# Fitting a nanobody to a Thermofilum SWIM domain protein

An isoleucine on a β-strand marks this site, offering a greasy foothold among threonines, serines and a glutamine. It belongs to the target, a SWIM domain zinc finger protein from Thermofilum pendens. Nothing here is measured in a lab: the structures are computed, and so is every outcome.

Target sequence: MGFSGYVQKSRETRVKQALREAREIIRRTLGGQPGGSLEEALRDLYERVPREEWLRRALARYLLGTVERQGSSTWVVRGVPELGDRKPLYIVTFTGDRYECSCYRGAYGWARRRSICTHIGAVMLERRRRRIDDYAYGSQ

Starting nanobody: QVQLVESGGGLVQPGGRLRLSCAASGFIFDIDLMQWYRQSPGTERELVAAILMKSGITDYGDSVKGRFTISRDNAKTTVYLEMNSLKPEDTATYYCSALEEDKYYWGRGTQVTVSS

A model of the two together, with the target as the first chain:
């Protein structure tokens, strides 16, 4: 199995750990325990998208460090095969009132409606957390 | 105020090759992303390829992966789409788009027809 097998096994462990950590953070946050900017961002996001398993998977992507900002309205999210991803990375954009993700060959066929994937969820968490930090501490 | 002009479309036989260009001009501050989309009559627009202008990171639609290559020339603010192994299913109007700040700009499109 060589180095390939070893690397895949190590990645699977980190993903399982991130999913466990995400569950605990969400439990604390939705249970009302005080927290920092990430927990505040989670509460805000949950109010908009009240789907706990979606939030857990989005948070796991965030905890794995998959989100990298590329421009004022553009992010890259690294793919995680253990979360069902088929591509090594995804491009997420935000244009003021709408997110789009390049995972979207599975867009709903109904022209004006799109589901919110967990890639977008991870970006929403990063954006909201950063906005909260920027308000509290200014741009760093 | 970004203007996009596509060129290089045309008629080609199955298995053929074609290279599209999209040049950005006008008032350009900082384009983050350029993309190619395509659309056949009666269908939704389909993402073909995308490139992040600063990093060069690319992404492709499933139906063209391995056959098409997007590339950039930042000095000219231009992207290219090299299309190989063309199939009749690739027949469409190909549109260029650019994301600057929080707005998308679109070209008028160029027609690609793959037919015997």
């Amino acid at each position: 199995m060589g180095f390939s097998g070893y690397v895949q096994k190590s990645r699977e462990t980190r993903v399982k750990q991130a999913l466990r950590e995400a569950r605990e953070i969400i439990r604390r946050t939705l249970g009302g325990q005080p927290g920092g900017s990430l927990e505040e961002a989670l509460r805000d996001l949950y109010e908009r998208v009240p789907r706990e398993e979606w939030l857990r998977r989005a948070l796991a992507r965030y905890l794995l460090g998959t989100v990298e900002r590329q421009g004022s309205s553009t992010w890259v999210v690294r793919g995680v095969p253990e979360l069902g991803d088929r591509k090594p990375l995804y491009i997420v954009t935000f244009t003021g009132d709408r997110y789009e993700c390049s995972c979207y060959r599975g867009a709903y066929g109904w022209a004006r409606r799109r589901s919110i994937c967990t890639h977008i969820g991870a970006v929403m968490l990063e954006r909201r957390r950063r906005r909260i930090d920027d308000y509290a501490y200014g741009s760093q | 105020q970004v203007q996009l002009v596509e060129s290089g479309g045309g008629l080609v036989q199955p298995g053929g090759r074609l290279r599209l260009s999209c040049a950005a001009s006008g008032f350009i501050f900082d384009i983050d992303l350029m993309q190619w989309y395509r659309q056949s009559p009666g269908t939704e627009r389909e993402l073909v390829a995308a490139i992040l202008m600063k990093s060069g990171i690319t992404d492709y639609g499933d139906s063209v992966k391995g056959r098409f290559t997007i590339s950039r020339d930042n000095a000219k603010t231009t992207v290219y789409l090299e299309m190989n192994s063309l199939k009749p299913e690739d027949t469409a109007t190909y549109y260029c788009s650019a994301l600057e700040e929080d707005k998308y700009y679109w070209g008028r499109g160029t027609q690609v027809t793959v037919s015997s």

Numbering runs sequentially along each chain, not by an antibody scheme. That isoleucine is target I91, and binder L33 (CDR1) and L52 (CDR2) start out against it. Binder D32 reaches the target loop at S72, binder D59 pairs with target K87, and CDR3 lies over target T93 and T95. Every replacement is in the binder, and each design is compared with the parent, the best design so far.

## 1. L52->P

With L52->P, predicted binding is reduced. The CDR2 leucine rests against target Q70, T74 and I91, whereas proline reaches only I91. Binder D32 and L99 gain contacts around target G71 and S73, apparently too little to offset the lost packing or proline's constraint on the backbone.

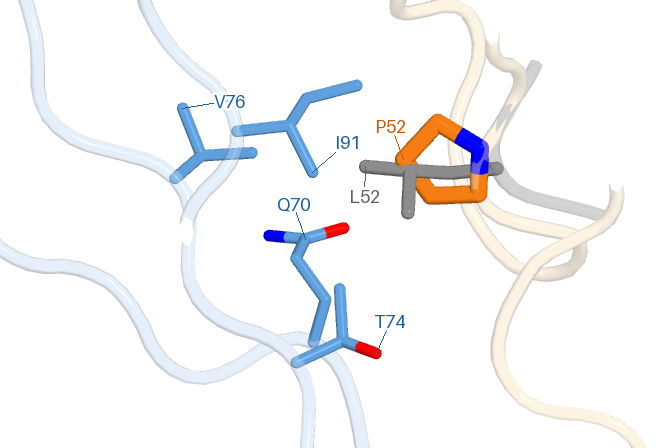
L52->P near target Q70, T74 and I91, with the old side chain gray, the new one orange and target residues blue. Throughout, dashed lines are the polar contacts of just the one model drawn; a bond that most other predictions lack is treated as absent in the text.

## 2. D32->N/L33->T

The CDR1 pair D32->N/L33->T reduces predicted binding. Asparagine loses the aspartate's hydrogen bond to the target S72 backbone, and threonine sits on target T74 instead of I91. The bond from binder S55 to target Q70 also goes. A neutral amide generally accepts hydrogen bonds less strongly than a carboxylate, but either replacement could be responsible.

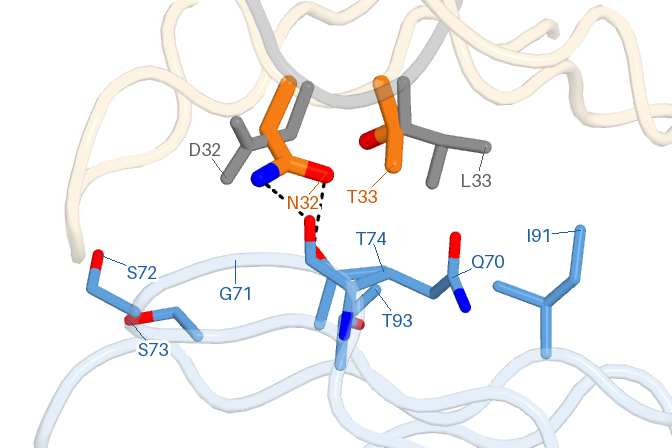
D32->N/L33->T beside target S72, T74 and I91.

## 3. L52->G

L52->G leaves predicted binding greatly reduced, and the nanobody can no longer be placed reliably. Glycine has no side chain to offer target Q70, T74 or I91, and it may also loosen CDR2. Together with the proline result, this suggests that backbone behavior matters here.

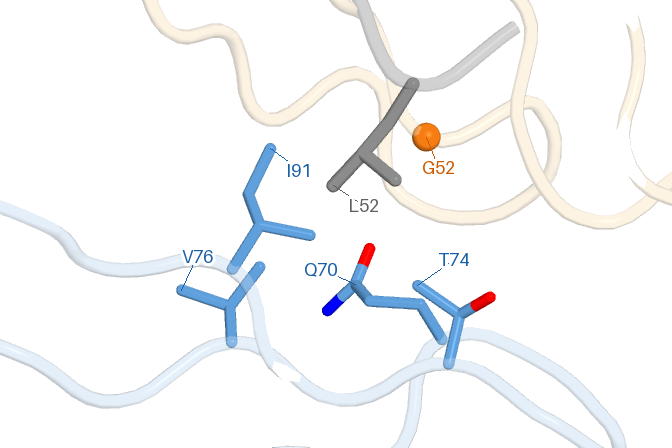
L52->G with target Q70, T74, V76 and I91.

## 4. Y104->R

After Y104->R in CDR3, predicted binding is essentially unchanged. Arginine keeps the hydrogen bond to target T93 and trades the ring's packing on T95 for a salt bridge with target E100. Elsewhere, some packing is gained while binder S55 loses target Q70. It looks like an even exchange, and the parent stays.

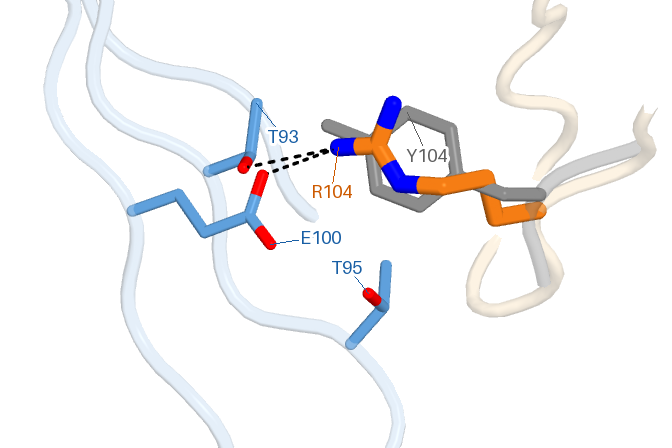
Y104->R among target T93, T95 and E100.

## 5. D32->S/L52->Q/I57->F/D102->L

D32->S/L52->Q/I57->F/D102->L sharply reduces predicted binding. No trustworthy complex emerges, so only the old contacts can be read: binder D32 bonds to target S72, L52 and I57 cover target I91 and L89, and D102 is barely engaged. With all three CDRs altered, the loss cannot be assigned to one replacement.

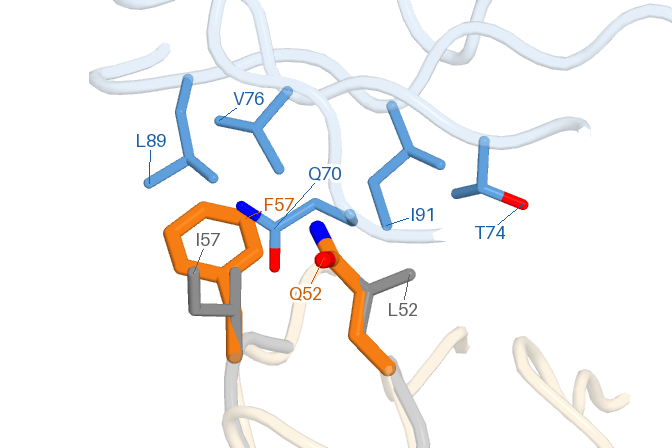
L52->Q/I57->F laid onto the parent's pose, near target Q70, L89 and I91.

## 6. D102->E

With D102->E, predicted binding is improved. The CDR3 aspartate only grazes the target. Glutamate lies along target F94, T95 and G96, forms a salt bridge with R127 on a helix, and bonds to S73 through its backbone. The extra methylene plausibly brings the charge within reach.

Binder D32 also engages target G71 and S73, while binder Y60 and E101 lose backbone hydrogen bonds. This design becomes the parent.

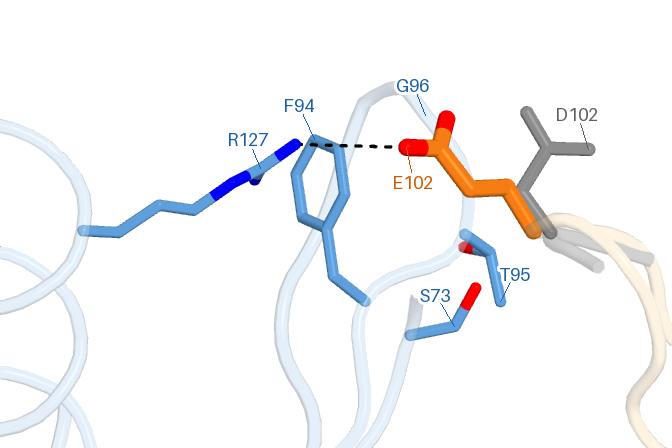
D102->E beside target S73, F94, T95, G96 and R127.

## 7. L33->G

L33->G brings a large reduction in predicted binding. In this parent the leucine only brushes target T74, I91 and T93, and glycine makes no lasting contact. Such light contacts do not explain the size of the loss; perhaps leucine helps hold CDR1 in shape.

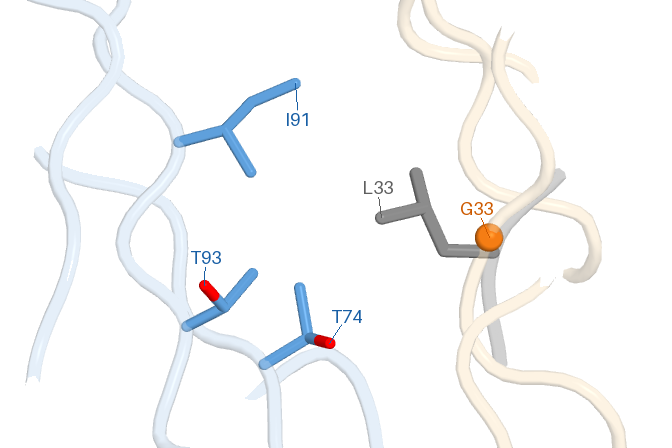
L33->G facing target T74, I91 and T93.

## 8. D32->K/L52->D/L99->W/E101->H

For D32->K/L52->D/L99->W/E101->H, predicted binding is greatly reduced, with no dependable placement. Lysine cannot accept hydrogen bonds from the target S72 and S73 backbone, aspartate puts charge by target I91, and tryptophan may crowd target S73 and T93. Any of these could contribute, while binder E101 has little contact to lose.

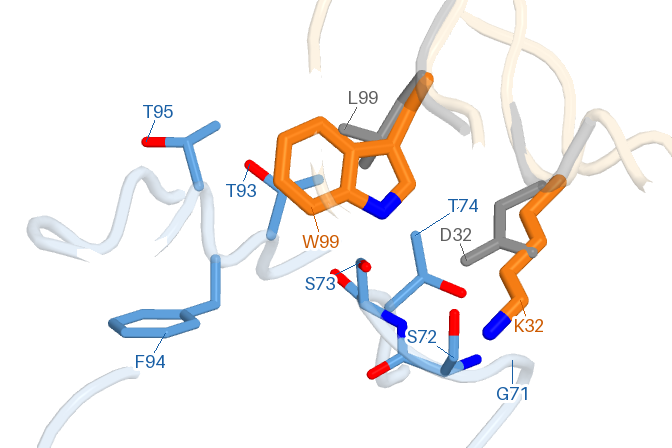
D32->K/L99->W overlaid on the parent's pose, with target S72, S73 and T93.

## 9. L52->I/K54->V/S55->D/I57->R

Changing CDR2 by L52->I/K54->V/S55->D/I57->R reduces predicted binding heavily. Arginine gains a salt bridge to target E68 and touches V76 and L89, but the nanobody shifts. Binder position 52 loses target T74, position 55 loses its hydrogen bond to Q70, and position 54 stays marginal. A new salt bridge does not guarantee a better interface.

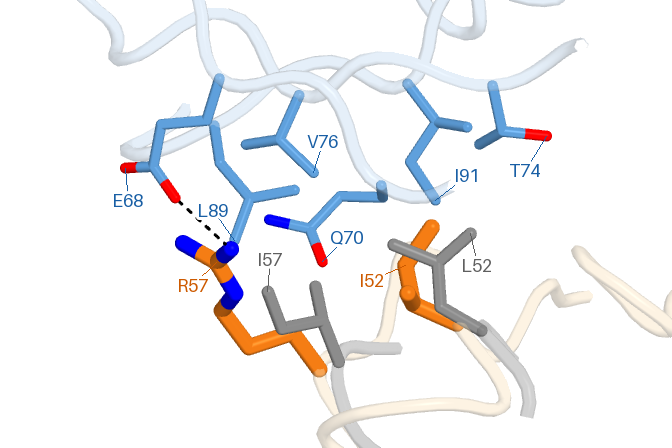
L52->I/I57->R near target E68, Q70, V76, L89 and I91.

## 10. I57->V/L99->F/E101->D/Y104->D

With I57->V/L99->F/E101->D/Y104->D, predicted binding is greatly reduced, and the arrangement of the complex is uncertain. In the parent, binder I57 meets target L89, L99 meets S73 and T93, and Y104 meets T93 and T95. Shortening two of these side chains while enlarging the other may spoil the fit, though no cause is isolated.

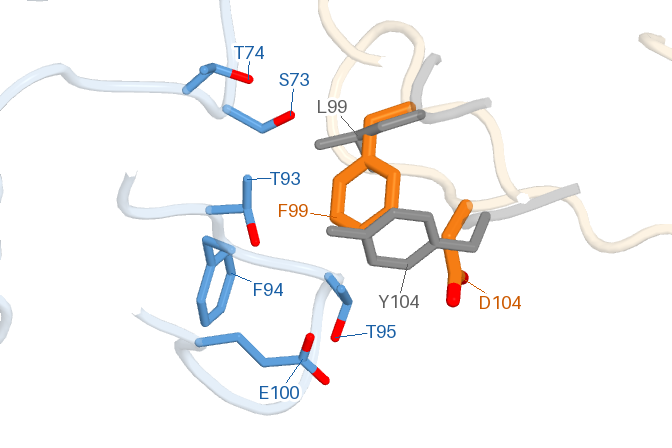
L99->F/Y104->D by target S73, T93, T95 and E100.

## 11. L52->D/D59->G/E101->P/Y104->F

L52->D/D59->G/E101->P/Y104->F strongly reduces predicted binding and yields no reliable complex. Glycine removes the carboxylate that engages target K87 and S102, and phenylalanine lacks the hydroxyl for bonding to T93. Charge beside target I91 and a proline in CDR3 may add to the cost.

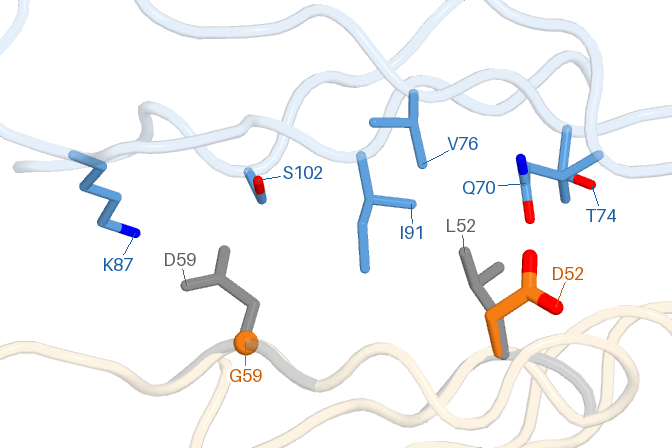
L52->D/D59->G placed on the parent's pose, near target Q70, K87, I91 and S102.

## 12. D30->G/M53->I/E100->R/E102->G

Under D30->G/M53->I/E100->R/E102->G, predicted binding is about unchanged. Binder positions 30, 53 and 100 have no stable target contact before or after. Glycine at 102 keeps the backbone bond to target S73 but gives up the packing and the R127 salt bridge. The contacts do not explain why this is tolerated; glycine's flexibility or the other replacements may compensate. The parent is retained.

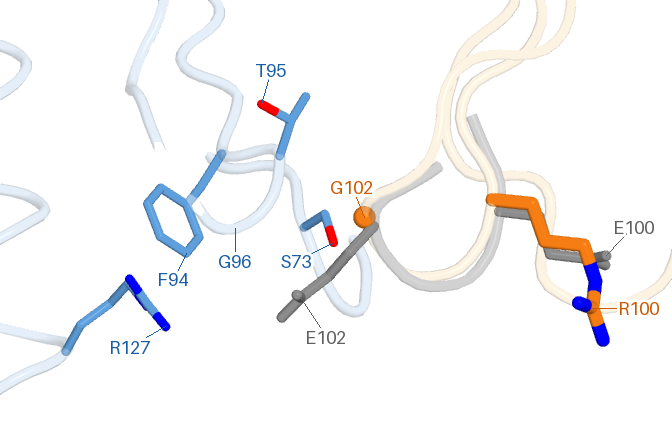
E102->G/E100->R with target S73, F94, G96 and R127.

## 13. F29->S/E102->D

F29->S/E102->D results in reduced predicted binding. Aspartate holds only target T95, losing S73, F94, G96 and R127, although binder E101 regains its backbone bond to S73. This agrees with design 6, where aspartate seems too short. Binder position 29 stays clear of the target, but losing its ring could affect CDR1.

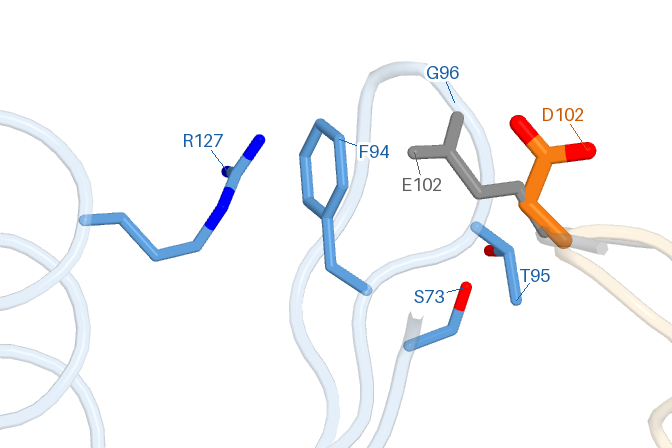
E102->D next to target S73, T95 and R127.

## 14. D32->E/A50->S

D32->E/A50->S improves predicted binding. Aspartate already bonds to the backbone of target S72 and S73; glutamate adds the T74 backbone and the S72 and T74 side chains. The longer acid seems well suited to this cluster of amides and hydroxyls, although binder S55 loses its bond to target Q70.

Binder position 50 in CDR2 only skims target I91 either way. The contacts point toward E32, but neither replacement is tested alone. Both carry forward.

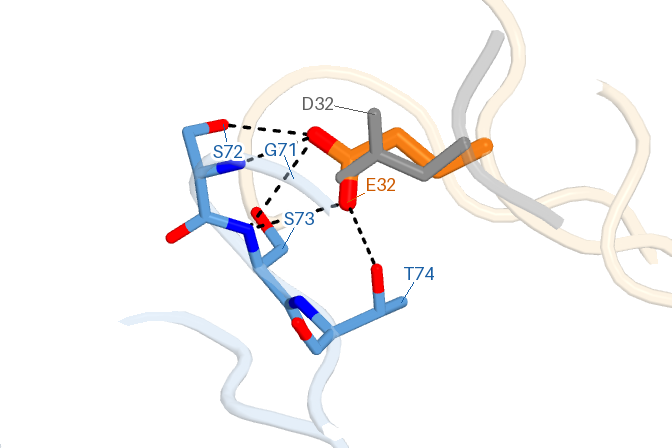
D32->E at target G71, S72, S73 and T74.

## 15. L52->A/D59->W/E100->R/Y104->R

With L52->A/D59->W/E100->R/Y104->R, predicted binding is improved. Tryptophan gives up the salt bridge to target K87, spreads across K87, L89, I91 and S102, and hydrogen-bonds to S102. Alanine keeps only target Q70. Binder R104 exchanges target T93 and T95 for a salt bridge with target E100, while binder R100 makes no persistent contact.

Binder L33 and I57 gain target T74 and V76 respectively, and S55 recovers Q70. Alanine may be tolerated because neighbors cover the surface leucine vacates, without the backbone effects of glycine or proline. Credit belongs to the combination, and all four replacements are kept.

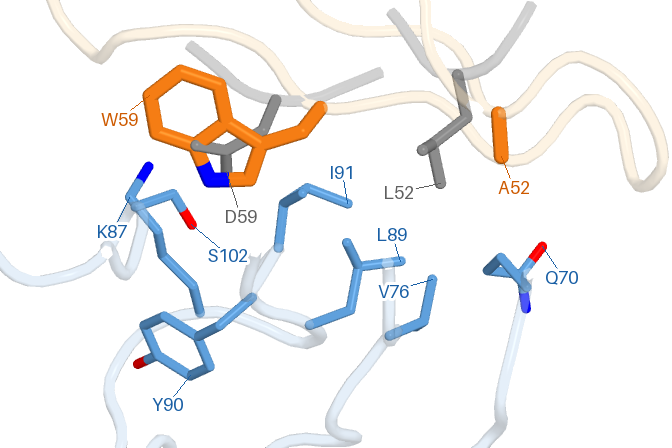
D59->W/L52->A against target Q70, K87, L89, I91 and S102.

## What this target wants

Design 15 is the best overall, with predicted binding greatly improved over the start and a confidently modelled interface. It carries D32->E/A50->S/L52->A/D59->W/E100->R/D102->E/Y104->R.

Final nanobody: QVQLVESGGGLVQPGGRLRLSCAASGFIFDIELMQWYRQSPGTERELVASIAMKSGITWYGDSVKGRFTISRDNAKTTVYLEMNSLKPEDTATYYCSALREEKRYWGRGTQVTVSS

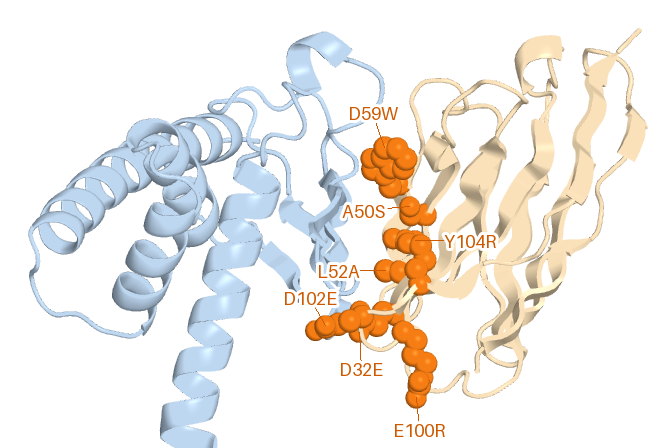
The final complex, with the target pale blue, the binder pale orange and side chains that differ from the start as orange spheres.

The predictions favor glutamate over aspartate at two binder positions: 32, facing target S72 to T74, and 102, reaching target R127. Only the gain at 102 is isolated, and glycine is tolerated there in one combination.

They also favor nonpolar cover over the target's strands. Binder L33, I57 and W59 cover target T74, V76, L89 and I91, while L99 lies on T93 and T95. Around this patch, binder S55 bonds to target Q70 and framework D62 pairs with K87. Binder position 104 accepts tyrosine or arginine, and 52 takes leucine, or alanine in the final combination.

The predictions disfavor glycine at binder position 33 and glycine or proline at 52. Designs that remove the acid at 32 or put a polar residue at 52 also fare worse, though always alongside other replacements, so those cautions are less certain.